Researcher: The target is an S-protein homolog from rosids, possibly just one domain of it: MTTRSLWFLTMFLLVLSRCEGWMFPKTQTVNVTNVLGLDLTVHCKSKDDDLGVKLLHHNGYFTFRFKPNFVDNTLFYCSFAWKNNFHWFDIYSVQRDDDKCDDNYCSWIVQPLGPCMWNKDKKIFNDCFPWNKA

The starting design is a minibinder of 73 residues: MSKKYRLYEEQNLDGIDVYVDYAESSDREYLLEIAKELAEDDDFPGVEYEEESDLYWVVKEDKDGTKYYIEEI

Co-folded model of the target and the binder:
């Protein structure tokens, strides 16, 4: 095998590896942990899927994994209910979250004023958001 | 020292893997009763130990792909 042939094979393999992520989107993991100190009911949906109602005790969690669709801009939205509180939040949005999750792992804690995402650079839950407006 | 166990839910919903941590207890039978109620158990096949994965219980999995695991922690 000549050095020219090896060089072309190497360049071809490098091109294929760069396109792999675009053609085969990576699985995202979303985790939602209840830190309210009381029971939380979470119900998550997308355009095509209903993940069902989940009851989370304090420090309980709900996790789901999926491959995002960048054409339809994958969106998961959830209701959060505890005591006399009821709120909505977009727990995953391709536009907001594609570059924020820690190695395709998007971790949230649920606090009374809104959820906070794990900040991969600071290693703390300080990316906090208000609940969606009613 | 008594052993502790944790009850998980796992399901696959059309390519979405879903996991829930429901409860932990030192009383395995208590967790099994919870799993039976969650499975809505007319079709519940019973509890089995799955040696390959070292799980103590595998609950019915063919209803919407939902399984419940009780695992020692």
């Amino acid at each position: 095998m000549t050095t020219r042939s090896l060089w072309f094979l190497t360049m071809f393999l490098l091109v294929l590896s760069r396109c792999e992520g675009w053609m085969f989107p990576k699985t995202q993991t979303v985790n939602v942990t209840n830190v309210l100190g009381l029971d939380l009911t979470v119900h998550c949906k997308s355009k095509d899927d209903d993940l069902g109602v989940k009851l989370l005790h304090h420090n309980g969690y709900f996790t789901f994994r999926f491959k995002p669709n960048f054409v339809d801009n994958t969106l998961f939205y959830c209701s959060f209910a505890w005591k006399n509180n009821f709120h909505w939040f977009d727990i995953y949005s391709v536009q907001r979250d594609d570059d924020k999750c820690d190695d395709n792992y998007c971790s949230w804690i649920v606090q009374p004023l809104g959820p906070c995402m794990w900040n991969k650079d600071k290693k703390i839950f300080n990316d906090c958001f208000p609940w969606n407006k009613a | 020292m008594s052993k502790k166990y944790r009850l998980y839910e796992e399901q696959n919903l059309d390519g979405i893997d879903v996991y829930v941590d429901y409860a932990e207890s030192s009383d395995r039978e208590y967790l099994l009763e919870i799993a039976k109620e969650l499975a809505e158990d007319d079709d519940f096949p019973g509890v089995e130990y799955e040696e390959e994965s070292d799980l103590y219980w595998v609950v019915k999995e063919d209803k919407d792909g939902t399984k419940y695991y009780i695992e020692e922690i």

How does it sit on the target?

Modeller: Every structure and binding effect here is computed, not measured in a laboratory. The binder's second strand pairs with a target strand, its D17, Y19 and D21 forming backbone hydrogen bonds with target R65, T63 and Y61. Binder I16 nestles among target D49, L51, F64 and F76, while binder V18 and V20 rest on target F62 and K54 respectively. From the binder's first strand, E9 and Q11 reach target K54, and L13 lies against target L51. Binder D14, in the connecting loop, is near target D49.

Researcher: Is the pair of binder replacements D21M and Y68F predicted to be harmful or helpful?

Modeller: Helpful, apparently, so this variant becomes the incumbent, the design that further replacements build on. M21 keeps the aspartate's backbone bond and packing with target Y61. Position 68, in the fifth strand, has no lasting target contact either way. Methionine may suit an aromatic neighbour better than a carboxylate does, but neither replacement is tested alone.

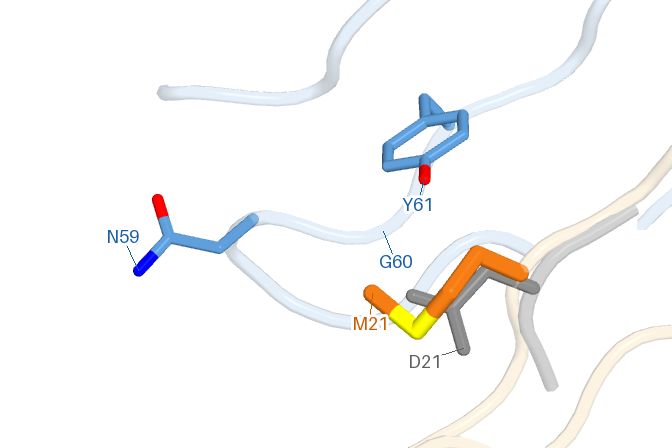
D21M beside target N59, G60 and Y61, with the old side chain gray, the new one orange and target residues blue. Only one of the repeated predictions is pictured each time, with dashes for its possible hydrogen bonds; the text follows the consensus of the predictions, so the two can differ.

Researcher: What is the expected affinity change for D17I with Y22L?

Modeller: A large decrease, so the incumbent stays. I17 retains the backbone bond to target R65, and binder V18 gains packing with target F64. Binder Y22 grazes target L55 and H57, whereas L22 grazes only H57. These small shifts hardly explain the loss, though removing a negative charge beside an arginine may contribute.

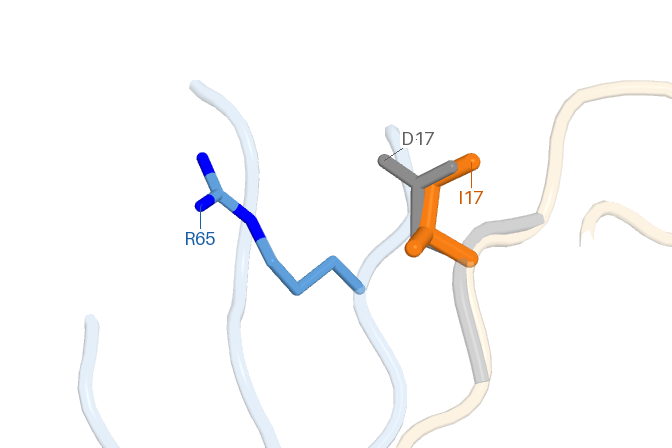
D17I beside target R65.

Researcher: Is predicted binding enhanced by E9N with L13V?

Modeller: No, essentially unaltered, and neither is kept. N9 gives up the salt bridge to target K54, V13 still meets target L51, and binder Y19 shifts its packing from target T63 to Y61. The salt bridge seems dispensable in this setting.

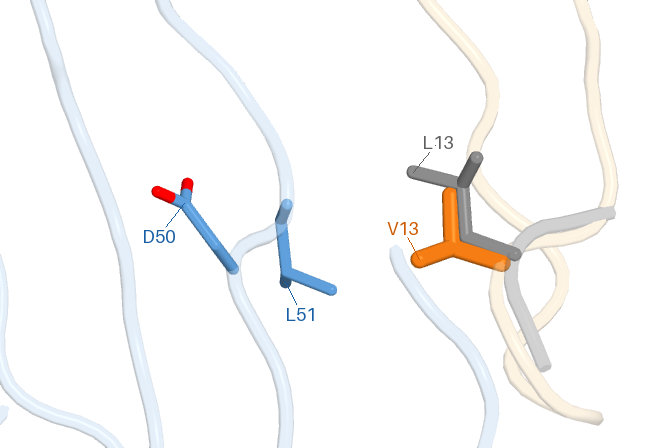
L13V near target D50 and L51.

Researcher: With E9K and L13Y, is modelled binding tightened or loosened?

Modeller: Greatly loosened, by the look of it, so the incumbent holds. The variant cannot be placed reliably, leaving its contacts unknown. Lysine may repel target K54, which glutamate attracts, and tyrosine may be too bulky where leucine meets target L51.

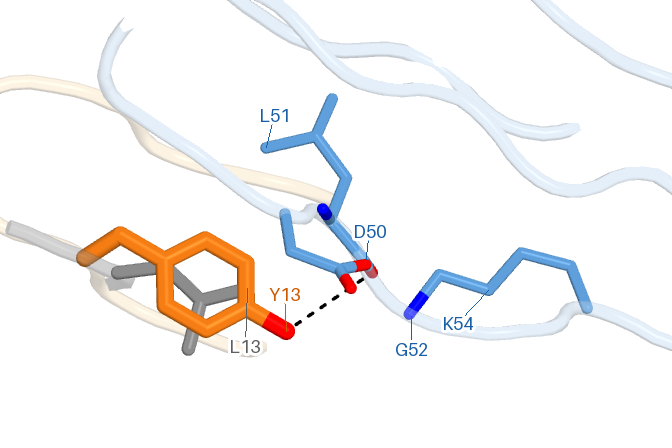
L13Y among target D50, L51, G52 and K54.

Researcher: Is M21L with K63G harmful or helpful in the predictions?

Modeller: Very harmful, apparently, and both are dropped. No dependable binding position emerges. Binder M21 lies against target Y61, while binder K63 sits in a loop with no persistent target contact. Branched leucine may fit the ring less well than flexible methionine, or glycine may slacken the binder's fold.

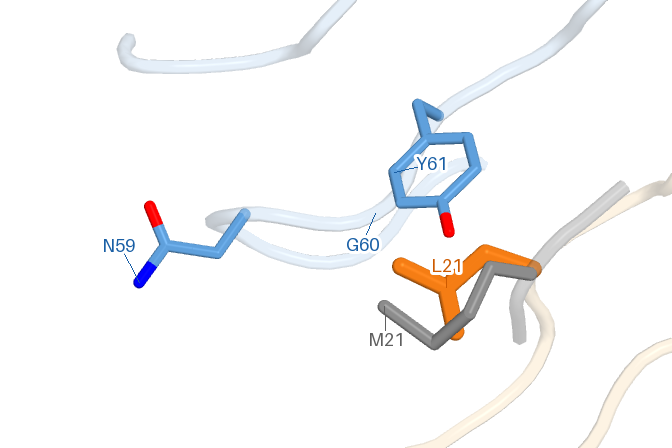
M21L, overlaid on the earlier design's pose, near target N59, G60 and Y61.

Researcher: What affinity change is expected for M21F with Y22W?

Modeller: A steep decrease, leaving the incumbent in place. Larger aromatic side chains replace the methionine against target Y61 and the tyrosine near target L55 and H57. They might crowd this end of the paired strand, but the placement is too uncertain to confirm that.

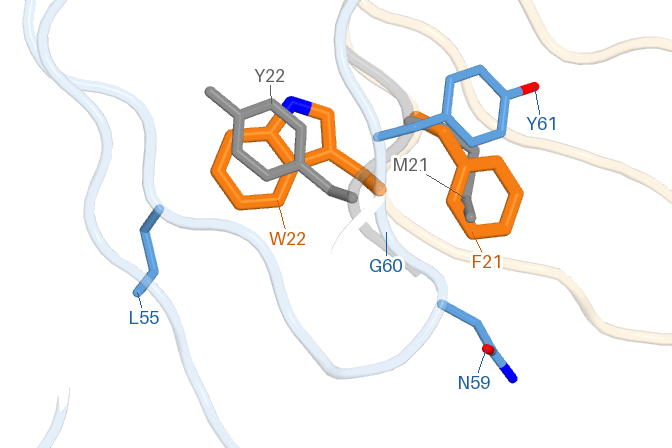
M21F and Y22W with target L55, N59, G60 and Y61.

Researcher: Is computed binding enhanced by Q11W with V20W?

Modeller: No, sharply diminished, and neither carries forward. In the incumbent, Q11 hydrogen-bonds to target K54 and V20 leans on the same lysine. The variant has no trustworthy pose, perhaps because two tryptophans cannot share that space.

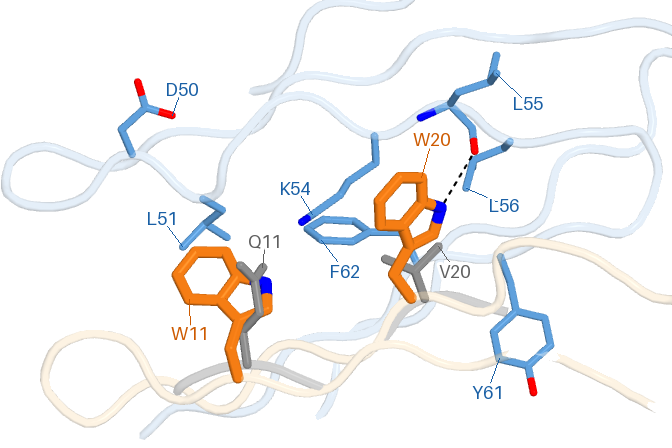
V20W and Q11W amid target residues including L51, K54 and F62.

Researcher: With Q11Y and I16V, is predicted binding tightened or loosened?

Modeller: Seemingly neither, so the incumbent remains. Y11 keeps the hydrogen bond to target K54, packs against it, and adds a bond to the backbone of target L51. The smaller V16 holds target L51 and F64 but loses D49 and F76. Binder V20 takes over from V18 against target F62, and binder Y19 trades packing with target T63 for Y61. Gains and losses may cancel.

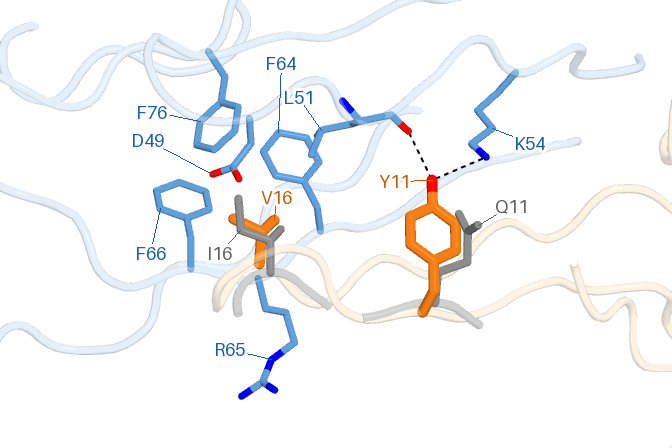
I16V and Q11Y with target residues including D49, L51, K54, F64 and F76.

Researcher: Is E9Q with Y22F expected to be harmful or helpful?

Modeller: Severely harmful, apparently, and the variant is set aside, its placement unresolved. It removes the charge that pairs with target K54 and the hydroxyl of the ring near target L55 and H57. Since the E9N variant tolerates losing that salt bridge, the hydroxyl may matter, though this pair cannot establish it.

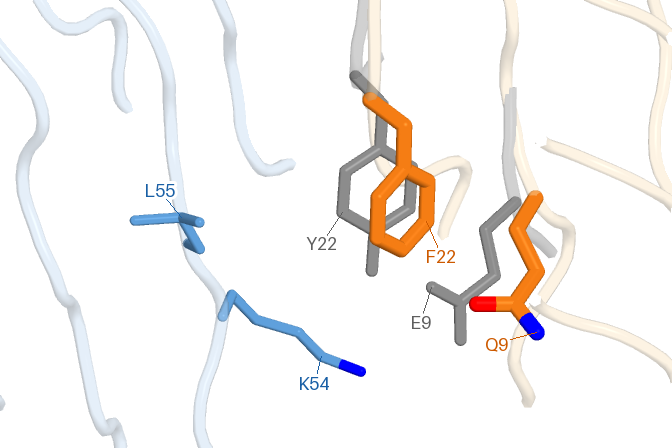
Y22F and E9Q, overlaid on the earlier design's pose, beside target K54 and L55.

Researcher: What is the expected affinity change for D17K with Y19F?

Modeller: A large decrease, so both are discarded. In the incumbent, D17 and Y19 bond to the backbone of target R65 and T63, and Y19 packs against both. The variant's contacts cannot be read with confidence, but lysine beside the target's arginine plausibly brings repulsion.

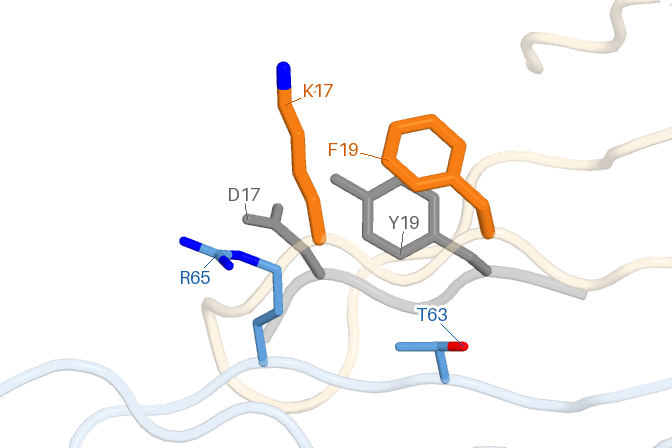
Y19F and D17K, overlaid on the earlier design's pose, with target T63 and R65.

Researcher: Is modelled binding enhanced by D14N with V20T?

Modeller: Yes, enhanced, and this becomes the incumbent. N14 removes a negative charge close to target D49 and only brushes that residue. Position 20 shifts its packing from target K54 to F62. Binder Y22 gains a backbone bond with target H57, and binder A23 settles against that histidine, although binder V18 and Y19 lose their packing with target F62 and T63. Both reduced repulsion and longer backbone pairing could contribute.

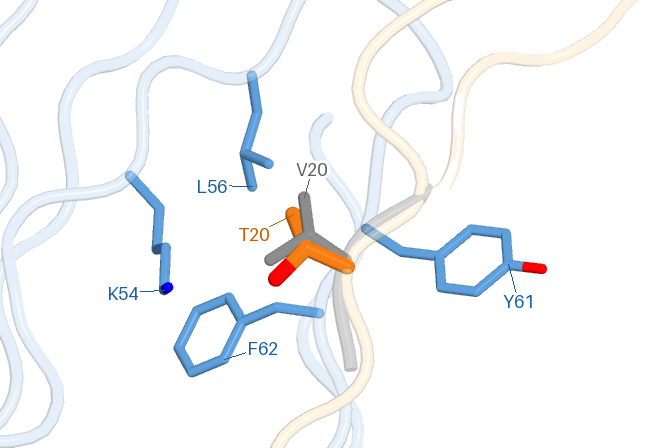
V20T among target K54, L56, Y61 and F62.

Researcher: With L13I and Y19L, is computed binding tightened or loosened?

Modeller: Tightened, by the look of it, and both join the incumbent. I13 rests on target L51 as leucine does, and L19 preserves the backbone bond to target T63, so the contacts do not explain the gain. Isoleucine's preference for strands is one possibility.

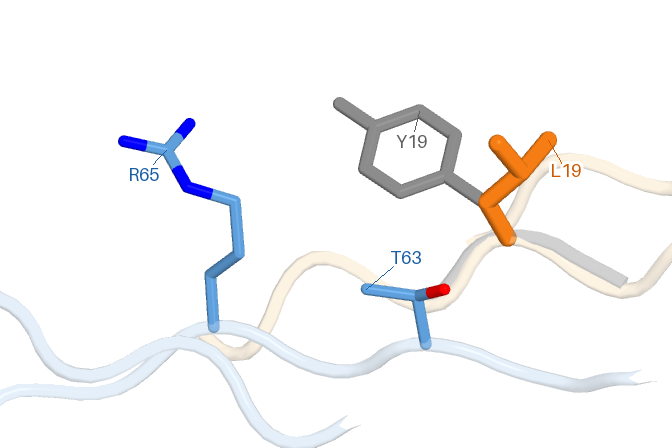
Y19L beside target T63 and R65.

Researcher: Is Y8N with Y22Q predicted to be harmful or helpful?

Modeller: Harmful, apparently, so the incumbent stands. In the binder's first strand, N8 loses a faint contact with target Y61. Binder Y22 by now packs against target K54 and L55 besides bonding to H57, whereas Q22 merely skims H57. Binder E9 also loses its salt bridge, and binder A23 its packing. The tyrosine at 22 may brace this whole region.

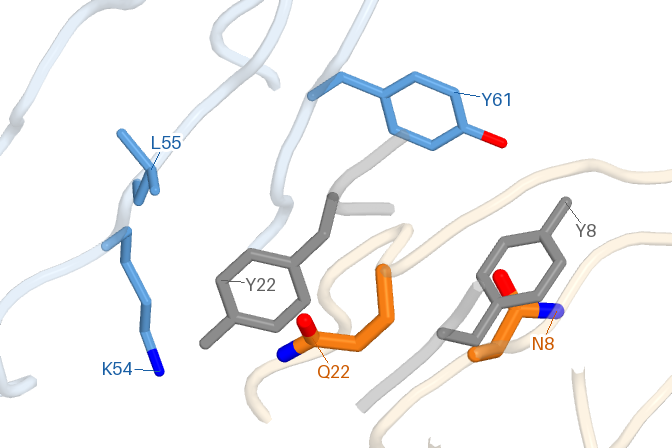
Y22Q and Y8N with target K54, L55 and Y61.

Researcher: What affinity change is expected for D43G with K67L?

Modeller: None to speak of, and neither is retained. Binder position 43 is in a loop and 67 in the fifth strand. Neither engages the target consistently before or after, which fits the outcome.

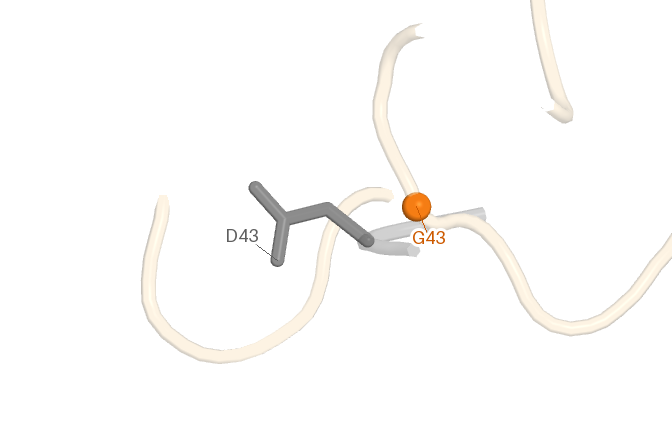
D43G, with no target residue near enough to draw.

Researcher: Is predicted binding enhanced by V18K with M21F?

Modeller: No, greatly diminished, and the incumbent is unchanged. No credible pose results. Binder V18 lightly contacts target L51, K54, T63 and F64, so lysine would bring a charge among nonpolar groups and near another lysine. Phenylalanine may also fit poorly against target Y61, as both variants containing M21F fare badly.

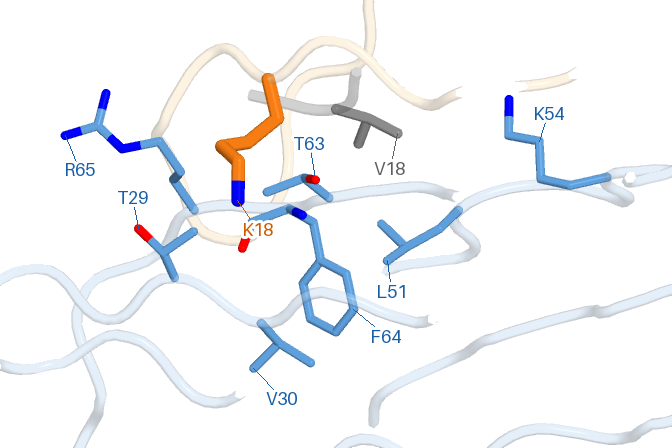
V18K, overlaid on the earlier design's pose, with target residues including L51, K54, T63 and F64.

Researcher: With E9P and D17S, is modelled binding tightened or loosened?

Modeller: Much loosened, by the look of it, so neither is adopted. The incumbent's E9 and D17 form salt bridges with target K54 and R65, and both acidic groups disappear. Proline, lacking a backbone amide hydrogen, may also disrupt the first strand. With the variant's position uncertain, these remain inferences.

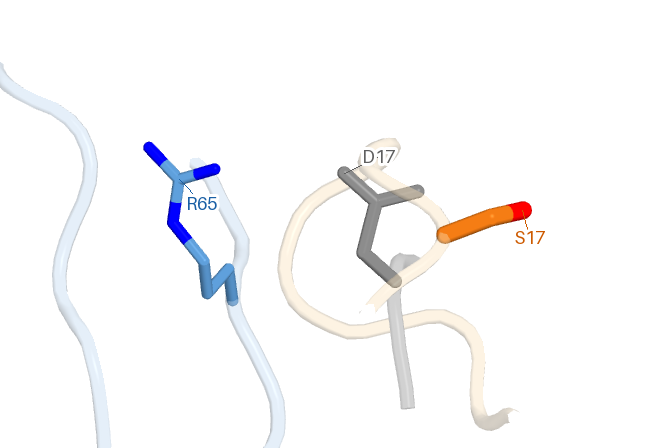
D17S, overlaid on the earlier design's pose, beside target R65.

Researcher: Is V18T with Y30W harmful or helpful in the predictions?

Modeller: Helpful, apparently, making this the incumbent. T18 packs against target F62, where valine makes only glancing contacts nearby. In the binder's first helix, W30 lies against target H57, which tyrosine scarcely reaches. Threonine keeps valine's strand-friendly branching and tryptophan offers a broader ring, so either or both may account for the gain.

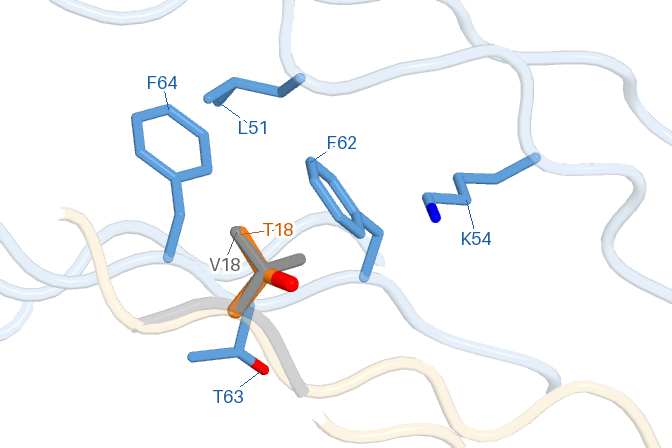
V18T among target L51, K54, F62, T63 and F64.

Researcher: What is the expected affinity change for E50D with K60R?

Modeller: None to speak of, so the incumbent stays. Both replacements conserve charge, at 50 in the binder's third strand and at 60 in a loop, and neither site has a stable target contact in either form.

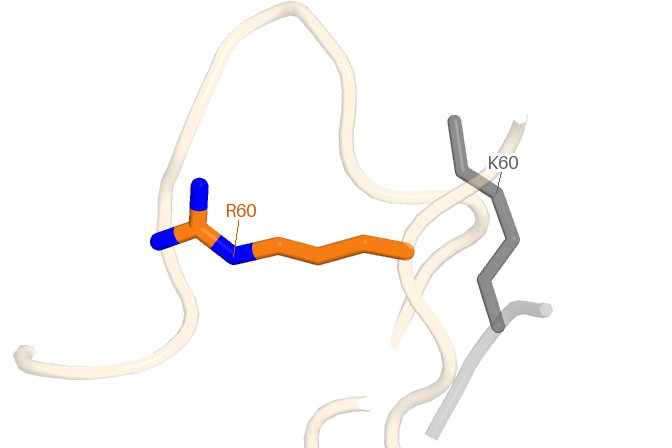
K60R, with the old binder overlaid on the new pose and no target residue close enough to draw.

Researcher: Is computed binding enhanced by K60R with D64I?

Modeller: No, essentially unaltered, and the pair is not kept. These binder loop positions make no sustained contact with the target before or after, which probably explains why even losing a charge matters little.

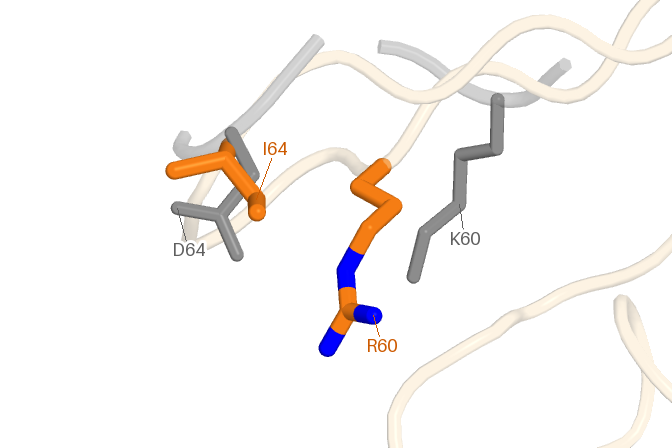
K60R and D64I, with the old binder overlaid on the new pose and no target residue within drawing range.

Researcher: Which design comes out best overall?

Modeller: The incumbent carrying L13I, D14N, V18T, Y19L, V20T, D21M, Y30W and Y68F. It is predicted to bind far better than the start, with a confidently modelled interface. Its sequence is: MSKKYRLYEEQNINGIDTLTMYAESSDREWLLEIAKELAEDDDFPGVEYEEESDLYWVVKEDKDGTKFYIEEI

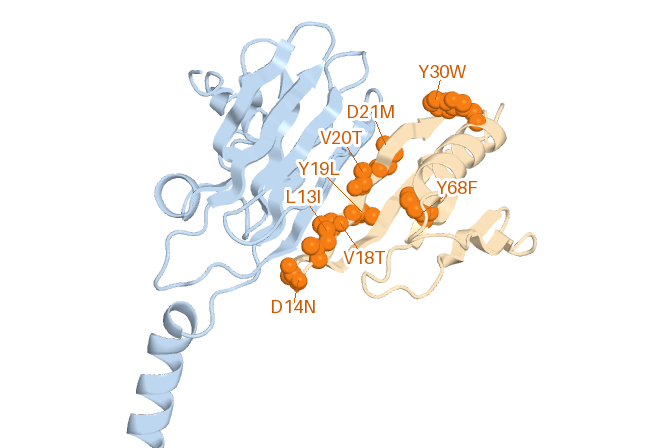
The whole final complex, with the target pale blue, the binder pale orange and side chains that differ from the start as orange spheres.

Researcher: What does this target want from a binder?

Modeller: The predictions favor a paired strand, with binder positions 17, 19, 21 and 22 bonding to the backbone of target R65, T63, Y61 and H57. Along it, they favor aspartate at 17 for target R65, compact threonines at 18 and 20 against target F62, leucine at 19, flexible methionine at 21 against target Y61, and tyrosine at 22 over target K54 and L55.

At one end, binder I13 and I16 cover target L51, with I16 also reaching target F64 and F76, and neutral binder N14 hydrogen-bonds to target D49. At the other, binder A23 and W30 meet target H57. Binder E9 and Q11 give target K54 polar partners, though both tolerate some change.

The predictions disfavor variants with lysine at 9, 17 or 18, proline at 9, large aromatics at 13, 20 or 21, leucine at 21, or the loss of binder D17 or Y22. Variants changed only away from the interface gain nothing evident. Because the replacements come in pairs, each preference for a single position is an inference.